A tyrosine in a loop marked the binding site on the target, a phosphotyrosine protein phosphatase I domain-containing protein from Methanogenium. Its ring offered a surface to pack against, and its hydroxyl could share a hydrogen bond. The starting design was a helical minibinder of 90 residues. All structures and binding effects described here were computed rather than measured.

Target sequence: MKQDILFVCNHNAGRSQMAEAYMNTRYGERYAAFSAGNYPSASMSEYTIRVMEEAGIVMTGHSPKPLTSFMGRQFDTIARLCDCSGTCPVLPPARRVIDHPFPDPSEFVGSDGDIMAGFRHVRDLVFAWVDEIFGVAAGVRITWQRPEGPMPPAILCSDTGRQLQDVIHDICLQLTNRGIPCTIAEEDGPLQLSFNGVPFEEIVPIYIPKSCSMCGSCDGSEGECAGGRRYEGIPESVVRLAGMRAAGLK

Starting binder: MSIAEELRRIRSVEEAIEFLDKIYEEYGEDKEKKKEIAEIIKEVLEESKNPFLKKIYARLFKAFLAWVNAESPEELEFLKDMYKKVLERD

A model of the two together, with the target as the first chain:
């Protein structure tokens, strides 16, 4: 079941609107985000709309709302994104309250470009903070080393027979669909697959039976059981489990 | 009936899935029993002469190598779902 999050700033035309829209776009599988203002403005800042559109987020239908619109609700988290001048308003019931003030973007002055740069700066701070507090880990970077060459052979997963490239892209797509950032980097080198710099075999270590027929002997001799530290080939099941662990999923 | 006897009675993908469900539920948190079961599956795989059954046992064995490592109920459920779907695609 999704957690309910309320973002609060003074005017609900900048910071809290950025946080709400970003949370719902990026983390909407796990969170339902809302926003409100202590003293809501009459309308959204055009600069908020513009900097959010630069990030690919459409603000259609967003409007400033008073905090009193939410007094009949209970939230898992309420985050205050501005300093309360003197006395903080009464909040709706919440399991926790976070205070994390950001610079007020309405205080930036100058040319249209100067104001946009200020709003862009605040947007980036808000996105980074939302990722830090509500994101699962910093995301997953999948690194795939493979031999250089004009026609490298297809690598098939040893348990399912699927092409490893397809499995890696599926993992990354599934993580991205869950709101977890994922990137794939290809490198030249001996065949190796890593998540956030950690080889998958270290994330999901192999169990070797006492009577290991895969290496002929398990007497501890390096040559005879060296392959026992590694799976035979690259199993899709193990790689997907490693991806879950790297992403902080259970 | 012993685990080895249950394993040798498997004749189909459906029965392999039922075996997997039972073993994951009963022994999912017993590390020593997981290792024992992996050894038994390996023995049955190596003694089998039927190519169809040998393929089923090989897939079960690979599932158990990953399963021995599972550290939480959520990981166990993922592995169960993963190998159910893989076994059904045969």
């Amino acid at each position: 079941m999704k957690q309910d999050i309320l973002f609060v700033c003074n005017h609900n035309a900048g910071r809290s609107q950025m946080a709400e829209a970003y949370m719902n776009t990026r983390y909407g599988e796990r969170y339902a985000a809302f926003s409100a203002g202590n003293y809501p403005s009459a309308s959204m800042s055009e600069y908020t709309i513009r900097v959010m559109e630069e990030a690919g987020i459409v603000m259609t239908g967003h409007s400033p709302k008073p905090l009193t619109s939410f007094m009949g609700r209970q939230f898992d988290t309420i985050a205050r994104l501005c300093d309360c001048s003197g006395t903080c308003p009464v909040l709706p019931p919440a399991r926790r309250v976070i205070d994390h003030p950001f610079p007020d973007p309405s205080e930036f002055v100058g040319s249209d470009g100067d104001i946009m740069a200020g709003f862009r700066h605040v947007r980036d701070l808000v996105f980074a903070w939302v990722d830090e507090i509500f994101g699962v880990a910093a995301g997953v970077r999948i690194t795939w080393q493979r031999p250089e060459g004009p026609m490298p052979p297809a690598i098939l997963c040893s348990d399912t027979g699927r092409q490893l490239q397809d499995v890696i892209h599926d993992i990354c797509l599934q993580l991205t669909n869950r709101g977890i950032p994922c990137t794939i980097a290809e490198e030249d080198g001996p065949l190796q697959l890593s998540f956030n710099g950690v080889p998958f075999e270290e994330i999901v270590p192999i169990y070797i039976p006492k009577s290991c027929s895969m290496c002929g002997s398990c007497d501890g001799s390096e040559g005879e059981c060296a392959g026992g530290r590694r799976y035979e080939g690259i199993p899709e099941s193990v790689v997907r489990l490693a991806g879950m662990r790297a992403a902080g999923l259970k | 009936m012993s685990i080895a006897e249950e394993l040798r009675r498997i004749r189909s993908v459906e029965e392999a899935i039922e075996f997997l469900d039972k073993i994951y539920e009963e022994y999912g948190e017993d590390k020593e029993k997981k290792k024992e079961i992996a050894e038994i599956i390996k023995e049955v795989l190596e003694e089998s002469k039927n190519p169809f059954l040998k393929k089923i046992y090989a897939r079960l064995f690979k599932a158990f190598l990953a399963w021995v490592n599972a550290e939480s109920p959520e990981e166990l459920e993922f592995l169960k779902d993963m190998y159910k779907k893989v076994l059904e695609r045969d």

Binder helices 3 and 4 gathered around that tyrosine, Y207, and the nearby target residue P209, while helix 5 lay along the target's helical stretch from E236 to R245. Each trial altered the best design so far, called the template.

## Trial 1: E75S

Predicted affinity fell sharply with E75S. In helix 5, E75 had packed against target L241 and formed a salt bridge with target R245. Serine is short and neutral, so it probably could do neither, and the variant had no reliable placement on the target.

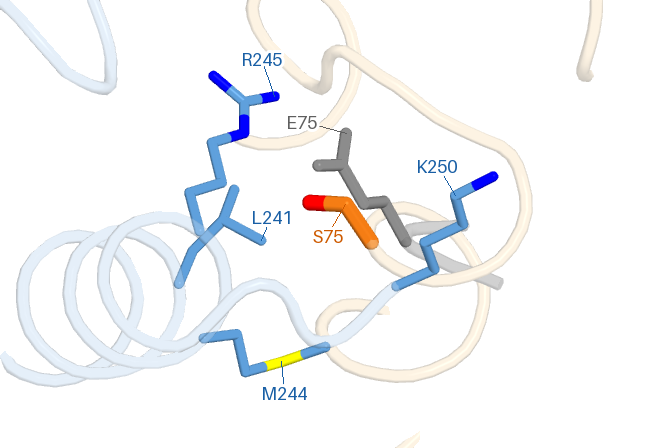
E75S overlaid on the template's pose, with the old side chain gray, the new one orange, and target L241, M244, R245 and K250 blue. Dashes in these pictures mark polar contacts in a single prediction; the description keeps to bonds found in a majority of the models.

## Trial 2: A38F and L79K

Together, A38F and L79K were predicted to bind far worse. A38 in helix 3 had only grazed target Y207, while L79 in helix 5 had rested on target L241. The ring may have crowded the loop, or lysine may have spoiled a nonpolar contact, but the pose was uncertain and neither change was tested alone.

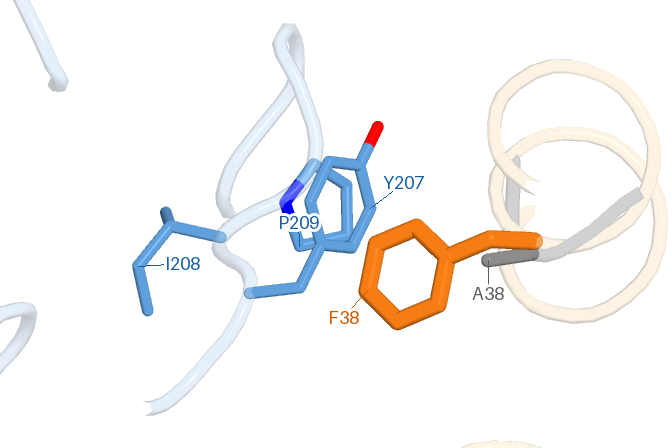
A38F overlaid on the template's pose, beside target Y207, I208 and P209.

## Trial 3: A70S

The A70S variant was expected to be a weaker binder. A70, in the loop between helices 4 and 5, had made only glancing contact with target R245, which did little to explain the loss. The variant could not be placed with confidence.

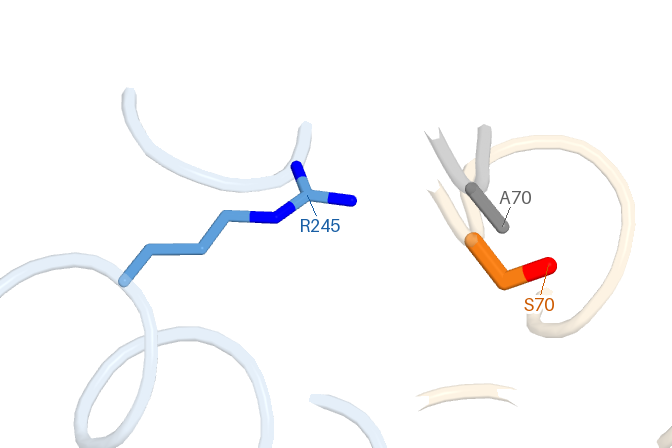
A70S beside target R245.

## Trial 4: L79E

With L79E, the modelled interface deteriorated. Leucine had met target L241 in a hydrophobic pairing, and no dependable pose emerged for glutamate. A charge is costly to shield from water, which may explain this result and would also fit the earlier variant containing lysine.

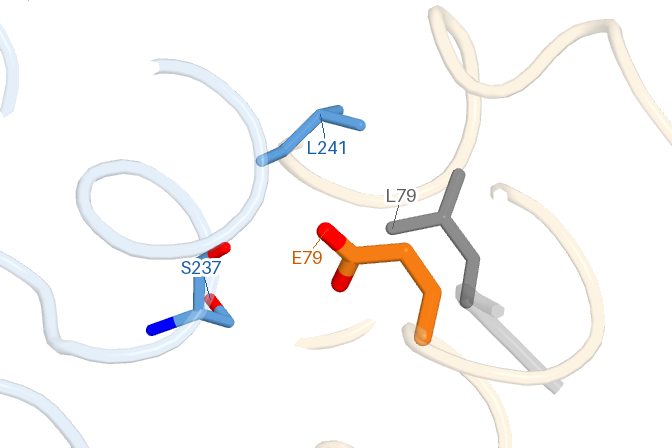
L79E with target S237 and L241.

## Trial 5: E75L

E75L brought a large fall in predicted affinity. Leucine could in principle still pack against target L241, but it had no charge to pair with R245. The binding mode became uncertain, suggesting that nonpolar contact could not replace the salt bridge.

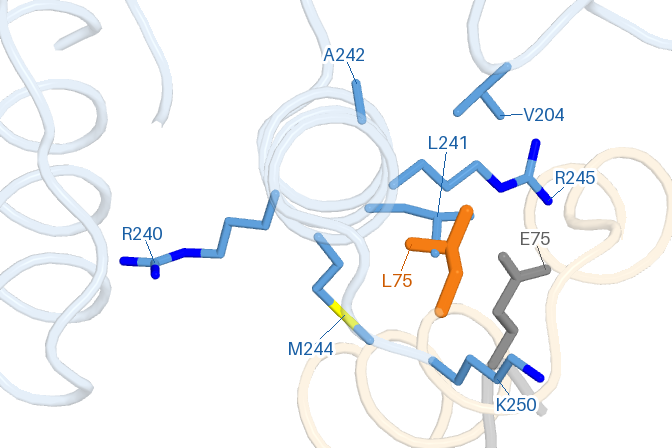
E75L superimposed on the template's pose, near target L241, M244 and R245.

## Trial 6: A66F

Predicted affinity was about the same after A66F. In helix 4, alanine had scarcely reached target V238, whereas phenylalanine packed against D159, Y231, P235 and V238. Binder S72, V86 and R89 also gained contacts, but binder Y83 lost its hydrogen bonds to target D159 and S237. Gains and losses may have cancelled, and the change was not kept.

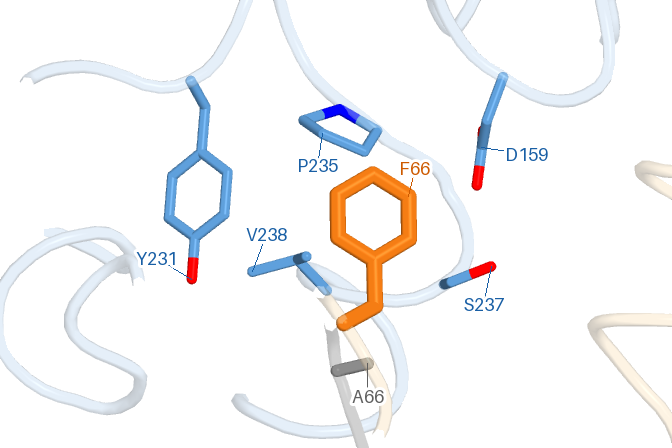
A66F among target D159, Y231, P235 and V238.

## Trial 7: E39D and E71P

Combining E39D with E71P gave what was expected to be a much weaker binder. E39 in helix 3 had hydrogen-bonded to target Y207, S211 and the K210 backbone, and loop residue E71 had leaned on target R245. Aspartate shortens the reach and proline restricts the backbone, so either could account for the loss of a well-defined pose.

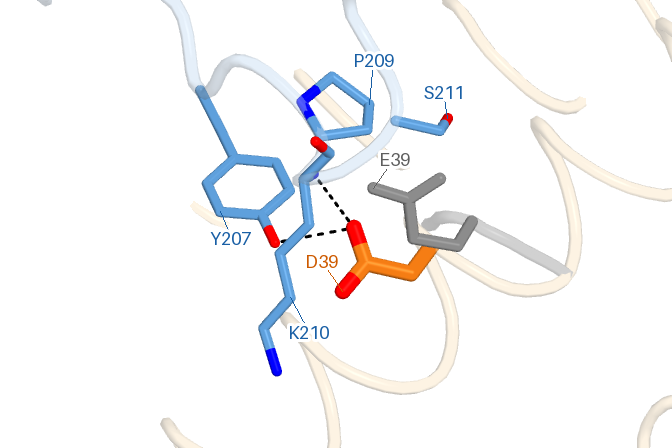
E39D beside target Y207, P209, K210 and S211.

## Trial 8: E75I

The modelled interface deteriorated greatly with E75I. Like leucine, isoleucine offered hydrocarbon for target L241 but nothing to match the charge of R245. No convincing pose was found, again consistent with a need for the salt bridge.

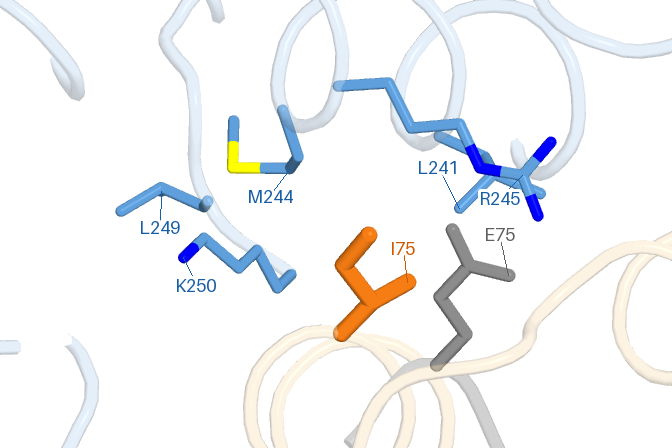
E75I with target L241, M244, R245 and L249.

## Trial 9: E75D

The E75D variant was predicted to bind much worse. Aspartate kept the negative charge but was one methylene shorter, and its contacts could not be assigned reliably. Charge alone thus seemed insufficient: glutamate's length probably let it lie against target L241 while reaching R245.

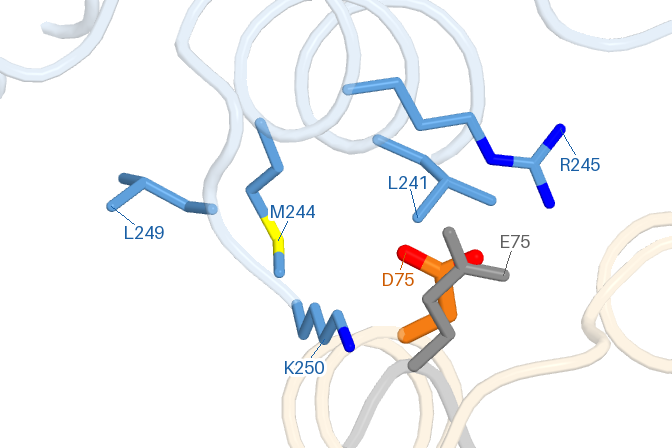
E75D overlaid on the template's pose, near target L241, M244 and R245.

## Trial 10: R59A

Predicted affinity fell with R59A. R59 in helix 4 had no persistent contact with the target, yet without it the binder's position became doubtful. The contacts did not explain this, although an effect on the binder's own fold or charge was possible.

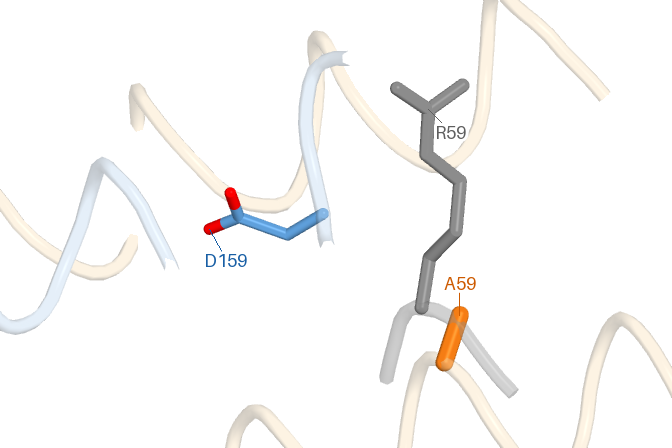
R59A shown with target D159.

## Trial 11: E75R

A far weaker binder was expected from E75R. The change put a positive charge where glutamate had paired with target R245, presumably turning attraction into repulsion, and left no trustworthy pose.

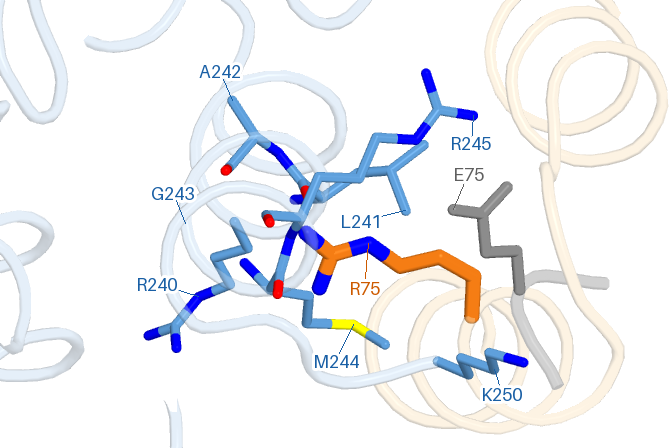
E75R superimposed on the template's pose, with target R240, L241, R245 and K250.

## Trial 12: N69F

With N69F, the design was predicted to bind worse. N69 in helix 4 had packed against target V204 and hydrogen-bonded to the P205 backbone, while its own backbone bonded to target R245. Phenylalanine is bulkier and lacks the amide, which may be why no clear binding mode remained. The starting design was still the template.

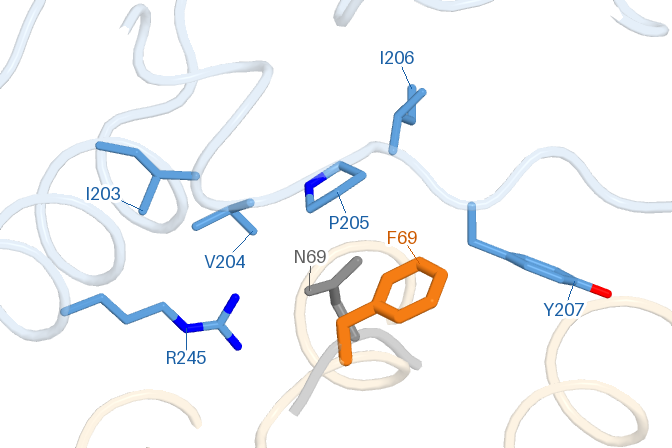
N69F near target V204, P205, Y207 and R245.

## Trial 13: K62Q

Predicted affinity rose with K62Q, and the variant became the template. In helix 4, glutamine kept lysine's packing against target D159 but lost its hydrogen bond to the S158 backbone. Binder R89 now bonded to that backbone and touched target G161, and binder V86 met D159, while binder Y83 lost its hydrogen bonds. A similar rearrangement had accompanied A66F without benefit, so the contacts left the gain largely unexplained.

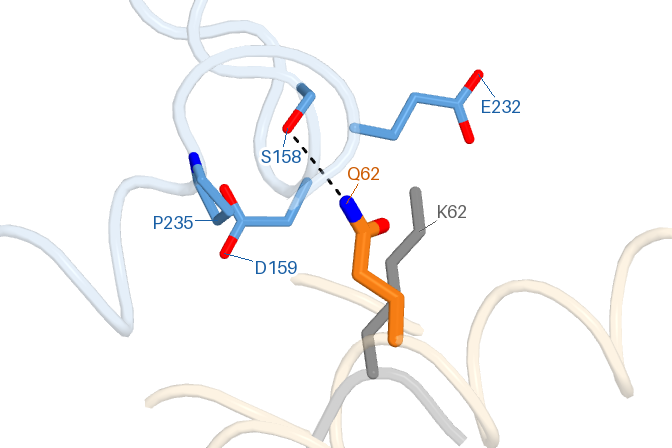
K62Q with target S158, D159, E232 and P235.

## Trial 14: M82F and E88S

The modelled interface improved with M82F and E88S, and both helix 5 changes were carried forward. F82 retained methionine's contacts with target E236 and S237 and added T160, whereas position 88 had no lasting contact before or after. Elsewhere, binder L65, E75 and F78 gained packing, and A38, Q62 and E74 lost some. The broad, rigid ring plausibly bridged the target's loop and helix, but its effect was not separated from that of E88S.

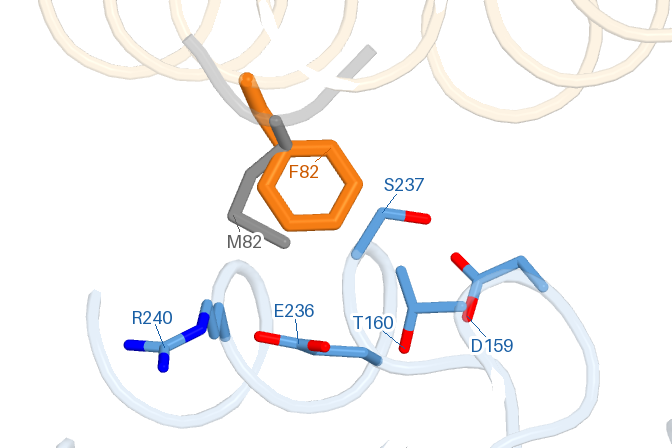
M82F among target D159, T160, E236 and S237.

## Trial 15: Q62K

Q62K was predicted to bind far better and was kept. In the template, glutamine only brushed target D159; the restored lysine packed against both S158 and D159, where its positive charge may have suited the aspartate. Binder A38 regained target Y207, binder F78 reached S237, and binder F82 reached D159. Since the opposite change had helped earlier, the preference at position 62 apparently depended on the rest of the binder.

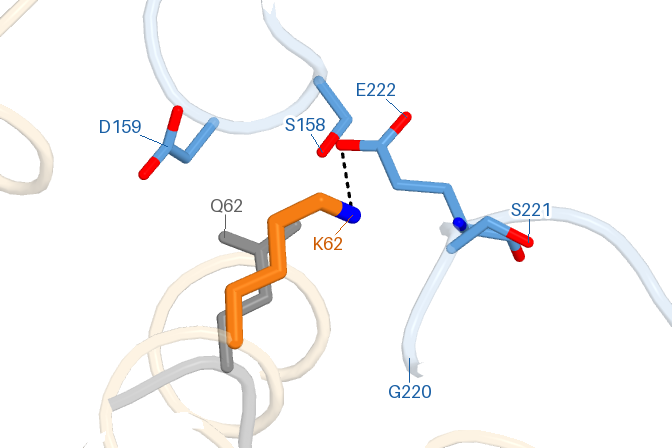
Q62K beside target S158 and D159.

## The resulting design

The design from trial 15 was the best overall. It differed from the start only by M82F and E88S, yet was expected to be a much stronger binder.

Final binder: MSIAEELRRIRSVEEAIEFLDKIYEEYGEDKEKKKEIAEIIKEVLEESKNPFLKKIYARLFKAFLAWVNAESPEELEFLKDFYKKVLSRD

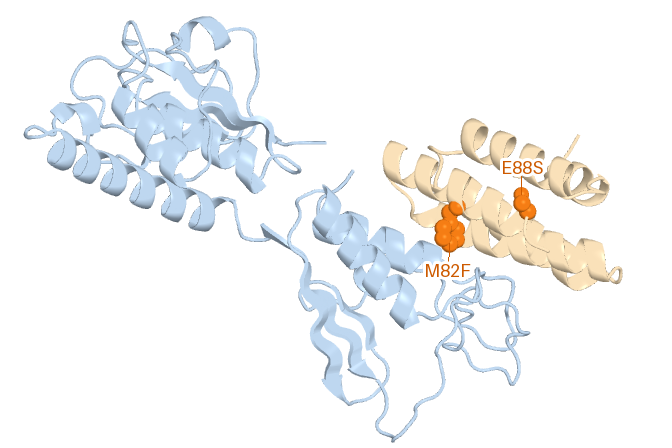
The final complex, with the target pale blue, the binder pale orange and the side chains that differ from the start as orange spheres.

The predictions favored glutamate at binder position 75, apparently for both its charge and its reach toward target R245; serine, leucine, isoleucine, aspartate and arginine all fared far worse. Beside it, the best model placed hydrophobic F78 and L79 against target L241. It also had aromatic F82, introduced with S88, spanning target D159, T160, E236 and S237, and Y83 hydrogen-bonding to D159 and S237. In that setting, lysine was preferred to glutamine at binder position 62.

Around target Y207 and P209, the favored design kept nonpolar packing from binder A38, F61, L65 and V68, with polar E39 bonding to Y207 and N69 to the target's P205 backbone. The predictions argued against glutamate at binder position 79, phenylalanine at 69, serine at 70 and alanine at 59, and against the pairs A38F with L79K and E39D with E71P. Extra packing, as at position 66, did not by itself ensure a rise in predicted affinity.